Replacements in a Nanobody Directed at a Phage Tail Assembly Chaperone

Target, a phage tail assembly chaperone: MSLSKDQIFAAEDTGLLKVHVPEWNGDVYIRVMSVGERDAYENEWQRKKDTGVDDFRTKFLVRCLVDENGVRLFDNGDVAKLATKSARVMNRLWMAAMEHNSLSDTSIEELAKNSDPGPQAGHS

Starting nanobody, numbered sequentially along its chain: EVQLLESGGGEVQPGGSLRLSCAASGFTFIILFMSWYRQAPGKQREWVSVIFSSGSINYAESVKGRFTISRDNAKNTLYLQMSSLRAEDTAVYYCTSVTVDKAKNGELSKYWGQGTLVTVKP

A model of the two together, with the target as the first chain:
């Protein structure tokens, strides 16, 4: 049975991934970017003509770190401050965010080993 | 360790075409994106094109419409189809890969090939 336009728009197709951060004594959540948000992020990277990767992880994280209600914790102006946080914690969050967003060309086996989904996002 | 090996360079007349290849070996997985860069004699290295794992592609304005980047995931090979070549395209072309190493807690690593020379004769 093929889906209708209304069924597609009404469907919730993402969820939040809860990540416990012992170093920060709390939890953060990772959302899935929409196609439009993902496109805008990749285009922004291109416009900077950046040959390095120094900001790549942090710029991705400010867009997808959210609270338990799916509300962004950071805006794009927070990249520099967030980049001052521990590399160990930030890399762990980056890995979770990358996998939850299917950012890499990851094998089916690798995707099957990803973290458990967090609370369902209300809207995407 | 990851190795990137470019091939397909050579001499070509203006208006000609070449296809560069970049074979990836020794990967422990997860390629985030791959790019082509070039460096002309006496010039700074410049970005040419990128292909993200999402399939998104971007080009430097100087090559847009003339170059096509593509990737064959089954062969772990990146391609650059170059058409309508001009003298200013003469350069050593480098393949790069940004990878994520899950064993190193998600650390990003950027790898470079040794380069392949493209010469467009005046």
């Amino acid at each position: 049975m093929s889906l209708s336009k209304d069924q597609i728009f009404a469907a919730e197709d993402t969820g939040l991934l809860k990540v416990h951060v012992p170093e920060w004594n709390g939890d953060v959540y990772i959302r899935v970017m929409s196609v439009g948000e993902r496109d805008a992020y990749e285009n922004e990277w291109q416009r900077k003509k950046d040959t390095g990767v120094d900001d790549f992880r942090t710029k991705f994280l400010v867009r997808c770190l959210v609270d338990e209600n799916g509300v962004r914790l950071f805006d794009n102006g927070d990249v520099a401050k967030l980049a001052t946080k521990s590399a160990r914690v930030m890399n762990r969050l980056w890995m979770a965010a990358m996998e939850h967003n299917s950012l890499s060309d990851t094998s089916i086996e690798e995707l099957a080993k990803n973290s458990d989904p967090g609370p369902q996002a209300g809207h995407s | 360790e990851v190795q990137l090996l470019e091939s397909g360079g050579g001499e070509v007349q203006p208006g000609g075409s070449l296809r560069l290849s970049c074979a990836a070996s020794g990967f422990t997985f997860i390629i985030l994106f791959m790019s082509w860069y070039r460096q002309a004699p006496g010039k700074q290295r410049e970005w040419v094109s990128v292909i993200f794992s999402s399939g998104s592609i971007n080009y430097a304005e100087s090559v847009k419409g003339r170059f096509t980047i593509s990737r064959d995931n089954a062969k772990n090979t990146l391609y650059l189809q170059m058409s309508s070549l001009r003298a200013e395209d003469t350069a050593v072309y480098y393949c790069t890969s940004v990878t994520v190493d899950k064993a190193k807690n998600g650390e990003l690593s950027k790898y470079w090939g040794q380069g392949t020379l493209v010469t467009v004769k005046p």

All structures and binding outcomes here are computed predictions, and none has been checked by experiment.

Candidate 1. The Val98→Ile change in the binder's CDR3 is predicted to be roughly neutral for binding. Isoleucine adds a methylene to a branched, nonpolar side chain, but neither version can be placed reliably on the target, so there are no contacts to compare. The starting design remains the incumbent.

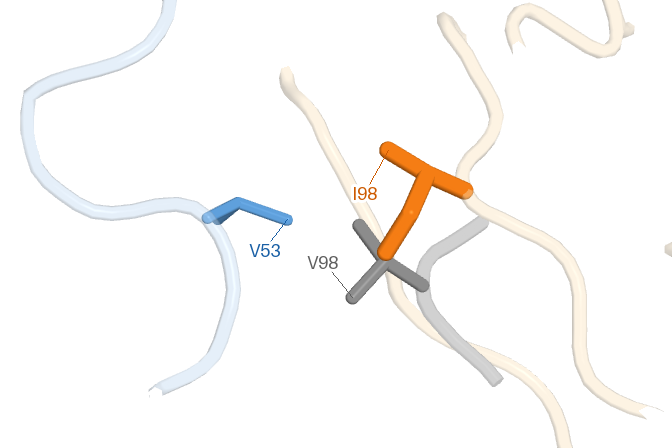
Val98→Ile near target Val53, with the old side chain in gray, the new one in orange and the target residue in blue. In every panel, a dashed line is a polar contact in that particular model; the text counts only contacts that most of the models share.

Candidate 2. With Ile30→Tyr/Ser56→Asn, the binder is predicted to bind more tightly and becomes the incumbent. A credible binding mode now emerges. Tyr30 in CDR1 rests against target Met98, Ser104 and Thr106, while Asn56 in CDR2 hydrogen-bonds to target Glu42 and Asn43. An amide suits these polar helix residues because it both donates and accepts hydrogen bonds, although either replacement could account for the gain.

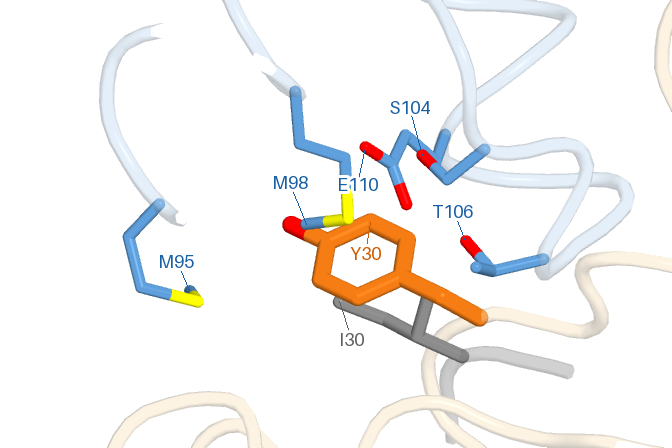
Ile30→Tyr with target Met95, Met98, Ser104, Thr106 and Glu110.

Candidate 3. With Val50→Gln, the design is expected to rank far below the incumbent as a binder. Val50 in CDR2 lies against target Gln46, and with the longer, polar glutamine in its place the complex has no dependable arrangement. That contact alone does not explain so large a loss.

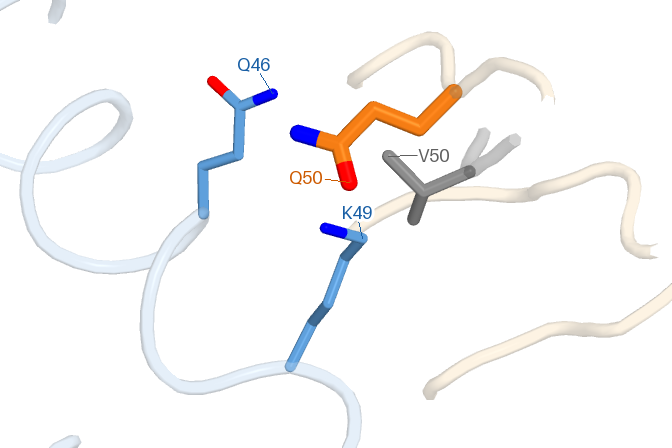
Val50→Gln with target Gln46 and Lys49.

Candidate 4. As a result of Tyr30→Asn/Val50→Gln/Lys102→Arg, predicted affinity is gained, and all three replacements pass into the new incumbent. In CDR3, Lys102 only grazes target Met95, whereas Arg102 lies along it and forms a salt bridge with target Glu99. Asn30 gives up the tyrosine's packing and just brushes target Ser104, Thr106 and Ser107, while Gln50 sits against target Gln46. The binder also shifts, bringing its Asn58 against target Gln46 and breaking the hydrogen bond from its Lys110 to the backbone of target Thr51. The shift may be why Gln50 is now tolerated, but no single replacement can be credited.

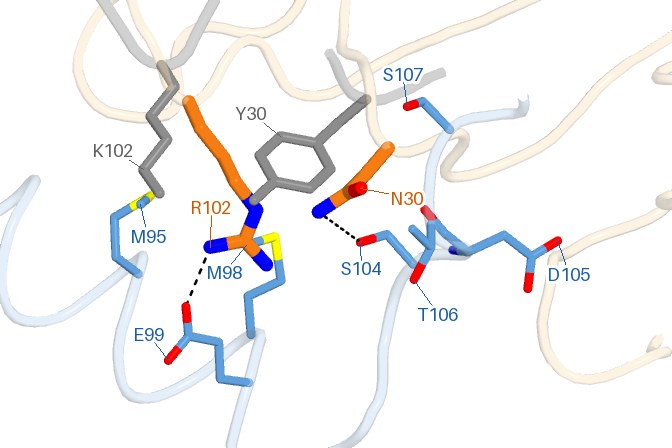
Tyr30→Asn/Lys102→Arg with target Met95, Met98, Glu99 and Ser104 through Ser107.

Candidate 5. Arg102→Tyr renders the binder far less potent in its predicted binding and is not kept. Arginine offers a flexible stem to target Met95 and a positive charge to target Glu99, whereas the tyrosine variant finds no convincing placement. A neutral ring cannot form the salt bridge, which plausibly contributes to the loss.

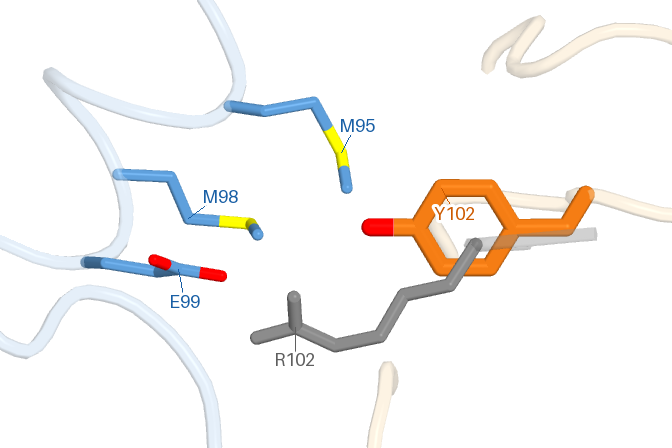
Arg102→Tyr laid onto the incumbent's pose, with target Met95, Met98 and Glu99.

Candidate 6. According to the structural model, Gln50→Tyr greatly decreases binding to the target. The incumbent's Gln50 fits against target Gln46, but the variant cannot be docked with any certainty. A bulky, rigid ring may be hard to accommodate here, and glutamine stays.

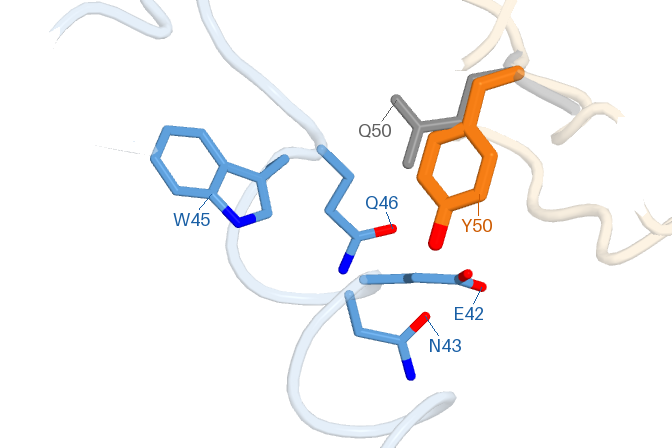
Gln50→Tyr laid onto the incumbent's pose, with target Glu42, Asn43, Trp45 and Gln46.

Candidate 7. The Val98→Ile change is predicted to help binding greatly, giving a new incumbent. Valine reaches only target Val53, while isoleucine covers Thr51 of the same loop as well. Nearby, binder Tyr37 settles against target Asp50 and binder Lys110 hydrogen-bonds to that residue's backbone. Binder Asn56 also gains a bond to the backbone of target Asp39. The same replacement is neutral in candidate 1, which suggests that the extra methylene pays only once other residues hold the binder in place.

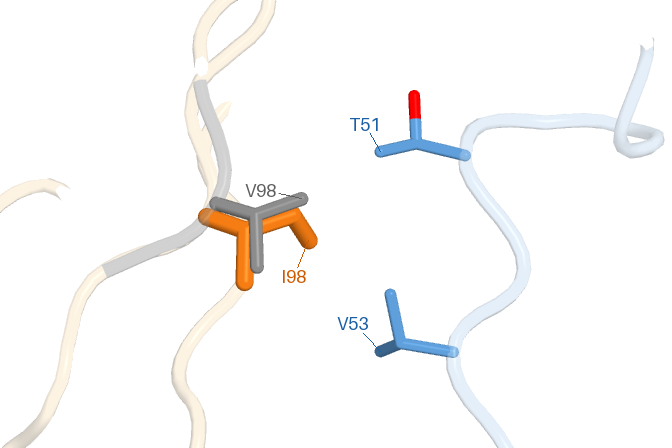
Val98→Ile with target Thr51 and Val53.

Candidate 8. With Ile31→Gln/Asn58→Ser/Arg102→Tyr, the modelled binder appears to bind less tightly, and the incumbent stands. Binder residue 31 keeps its hydrogen bond to target Asp105, which runs between backbones. The shorter Ser58 still meets target Gln46 but loses the bond to target Asn43. Tyr102 trades target Met95 and the Glu99 salt bridge for a nonpolar patch of Met98, Ile108 and Leu111. Binder Phe33 gains contact with target Phe56, while binder Tyr37, Asn56 and Lys110 each give up some of their hold. Tyrosine can therefore fit at 102 in this setting, but the new packing seemingly fails to repay the combined losses.

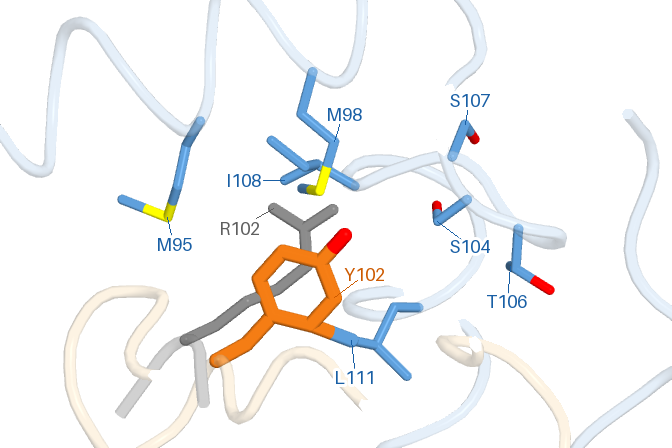
Arg102→Tyr with target residues including Met95, Met98, Ile108 and Leu111.

Candidate 9. With Leu32→Tyr/Ser53→Ala, predicted binding falls far below that of the incumbent, and no trustworthy complex emerges. Leu32 in CDR1 nestles among target Phe56, Trp94, Leu103 and Ser104. Ser53 in CDR2 hydrogen-bonds to the backbone of target Leu103 and lies against Ser104 and Asp105. Tyrosine may crowd the largely hydrophobic site, and alanine has no hydroxyl to offer, but the two effects cannot be separated.

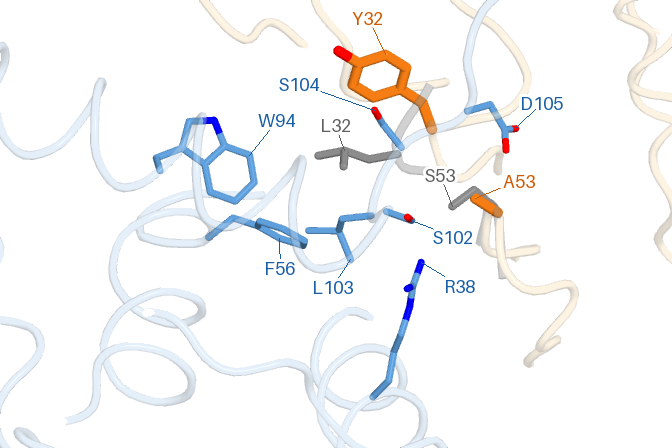
Leu32→Tyr/Ser53→Ala laid onto the incumbent's pose, with target residues including Phe56, Trp94, Leu103, Ser104 and Asp105.

Candidate 10. As a result of Phe29→Asn, much predicted affinity is lost, so phenylalanine is retained. Its ring, in CDR1, leans on target Ser107, whereas asparagine only skims target Thr106. Elsewhere, binder Tyr37 loses both its packing and its hydrogen bond with target Thr51, and binder Phe52 parts from target Trp45. These scattered losses suggest that the ring helps to shape CDR1 and seat the whole binder.

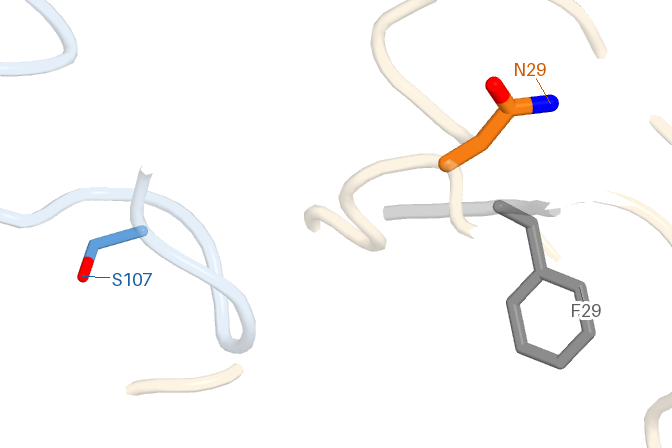
Phe29→Asn with target Ser107.

Candidate 11. Leu32→Asp/Arg102→Lys/Lys110→Asp is predicted to render the binder far less potent, and the set is discarded. The variant has no well-defined position on the target, so any cause is conjecture. Asp32 would bring a charge to the hydrophobic site around target Phe56 and Trp94. Lys102 stays positive but lacks the guanidinium that pairs with target Glu99. Asp110 would put an acid near target Asp50, in place of a lysine that bonds to its backbone and touches target Thr51.

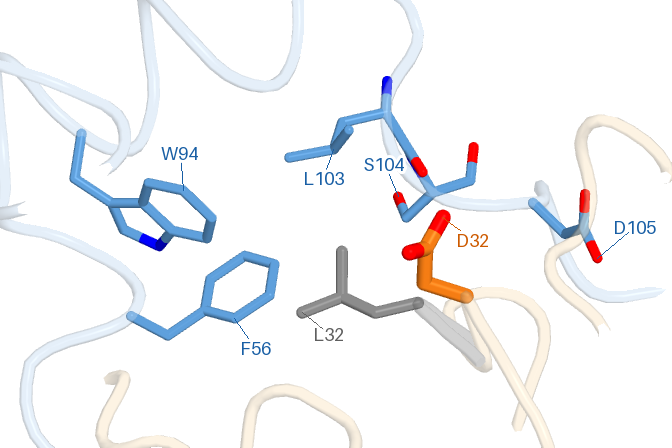
Leu32→Asp laid onto the incumbent's pose, with target Phe56, Trp94, Leu103, Ser104 and Asp105.

Candidate 12. According to the structural model, Asn105→Asp in the binder's CDR3 leaves binding essentially unaffected. The two side chains are alike in shape, and both rest on target Asn91, so the added charge seems to matter little. Binder Phe33 gains contact with target Phe56, while binder Asn56 loses its bond to the backbone of target Asp39. The incumbent keeps asparagine.

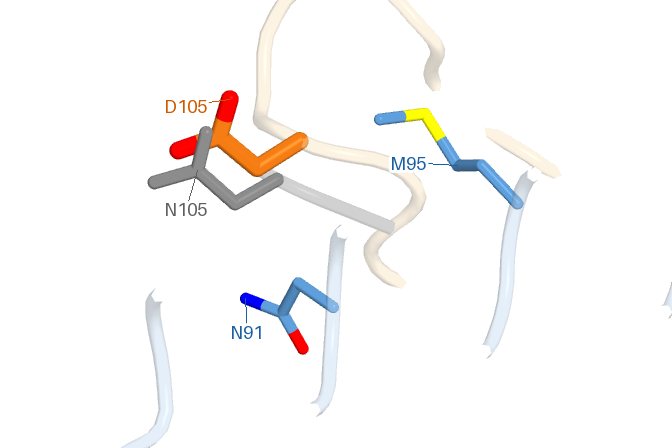
Asn105→Asp with target Asn91 and Met95.

Candidate 13. The Thr28→Gln/Gln50→Leu change is computed to hurt binding severely and is not adopted. Binder residue 28 stays peripheral, exchanging a glancing contact with target Ser107 for another with Glu110. Leu50 still meets target Gln46, as binder Phe52 now does too. The losses fall further along that target loop: binder Phe33 leaves Val53, binder Tyr37 loses its bond to the Lys48 backbone, and binder Arg45 loses its salt bridge with Asp50. Leucine may change how the loop is seated, although Gln28 could share the responsibility.

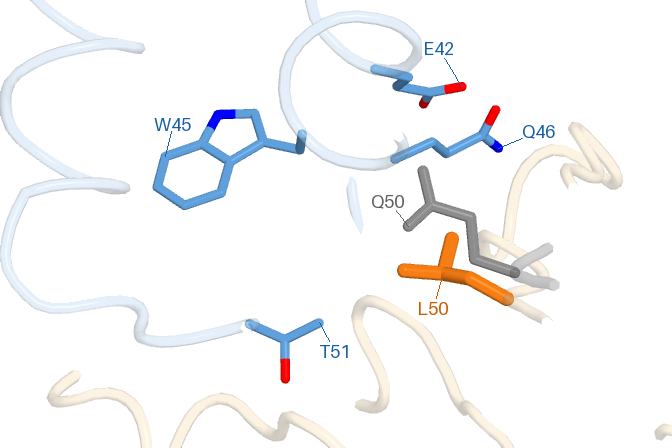
Gln50→Leu with target Glu42, Trp45, Gln46 and Thr51.

Candidate 14. With Phe29→Leu/Ile98→Thr/Asn105→Tyr, the binder is expected to bind much less tightly than the incumbent. Leu29 makes only faint contact with target Asp105, Thr106 and Ser107. The smaller, more polar Thr98 keeps target Val53 but no longer reaches Thr51, and Tyr105 trades packing against target Asn91 for a light touch on it and Met95. Binder Phe33 also leaves target Val53, and binder Tyr37 loses its bonds to the backbones of target Lys48 and Thr51. The grip on this loop again seems to loosen, with no one replacement clearly at fault.

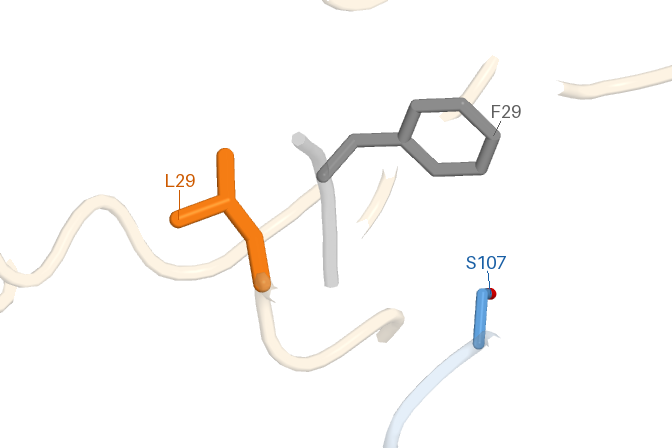
Phe29→Leu with target Ser107.

Candidate 15. With Leu32→Tyr/Asn56→Phe, the design is predicted to rank far below the incumbent as a binder, and its binding mode is unresolved. A phenylalanine side chain cannot reproduce the hydrogen bonds of Asn56 to target Glu42, Asn43 and the Asp39 backbone. Tyr32 may again be too large for the leucine's site beside target Phe56 and Trp94, though it is never tested alone.

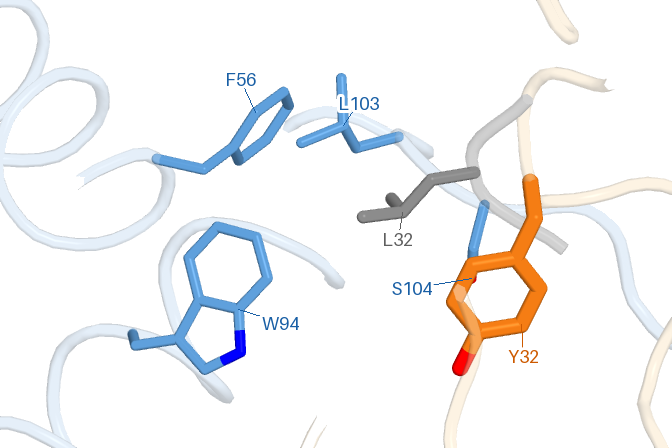
Leu32→Tyr laid onto the incumbent's pose, with target Phe56, Trp94, Leu103 and Ser104.

The best design overall is candidate 7, which differs from the start by Ile30→Asn/Val50→Gln/Ser56→Asn/Val98→Ile/Lys102→Arg. It is predicted to bind far better than the starting nanobody, through a confidently modelled interface.

Final sequence: EVQLLESGGGEVQPGGSLRLSCAASGFTFNILFMSWYRQAPGKQREWVSQIFSSGNINYAESVKGRFTISRDNAKNTLYLQMSSLRAEDTAVYYCTSITVDRAKNGELSKYWGQGTLVTVKP

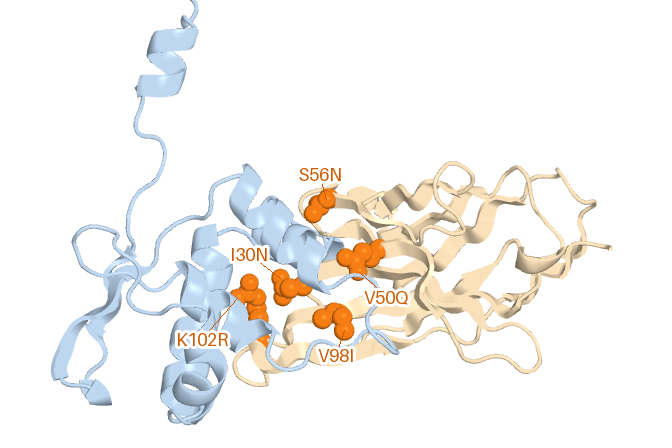
The whole final complex, with the target in pale blue, the binder in pale orange and the side chains that differ from the start as orange spheres.

The predictions favor a binder that holds the target loop from Gln46 to Val53. Isoleucine at binder position 98, the only replacement to bring a gain by itself, covers target Thr51 and Val53. Around it, binder Tyr37 and Lys110 bond to the loop's backbone, Phe33 adds packing, and Arg45 pairs with target Asp50. The polar helix face at target Glu42 and Asn43 is best met by small hydrogen-bonding side chains, here binder Ser54, Asn56 and Asn58. The target's aromatic residues Trp45, Phe56 and Trp94 take nonpolar partners in binder Leu32, Phe52 and Leu108. Arginine is favored at binder position 102, facing target Met95 and Glu99. Along target Leu103 to Ser107, the favored binder offers a ring at 29, a backbone bond at 31, a hydroxyl at 53 and a positive charge at 71.

The predictions argue against asparagine at binder position 29 and tyrosine at 50 or 102. Less firmly, because the replacements come in groups, they disfavor tyrosine or aspartate at 32, leucine at 29 or 50, alanine at 53, phenylalanine at 56, threonine at 98 and aspartate at 110. These preferences depend on context, since both Gln50 and Ile98 fare differently as the rest of the binder changes.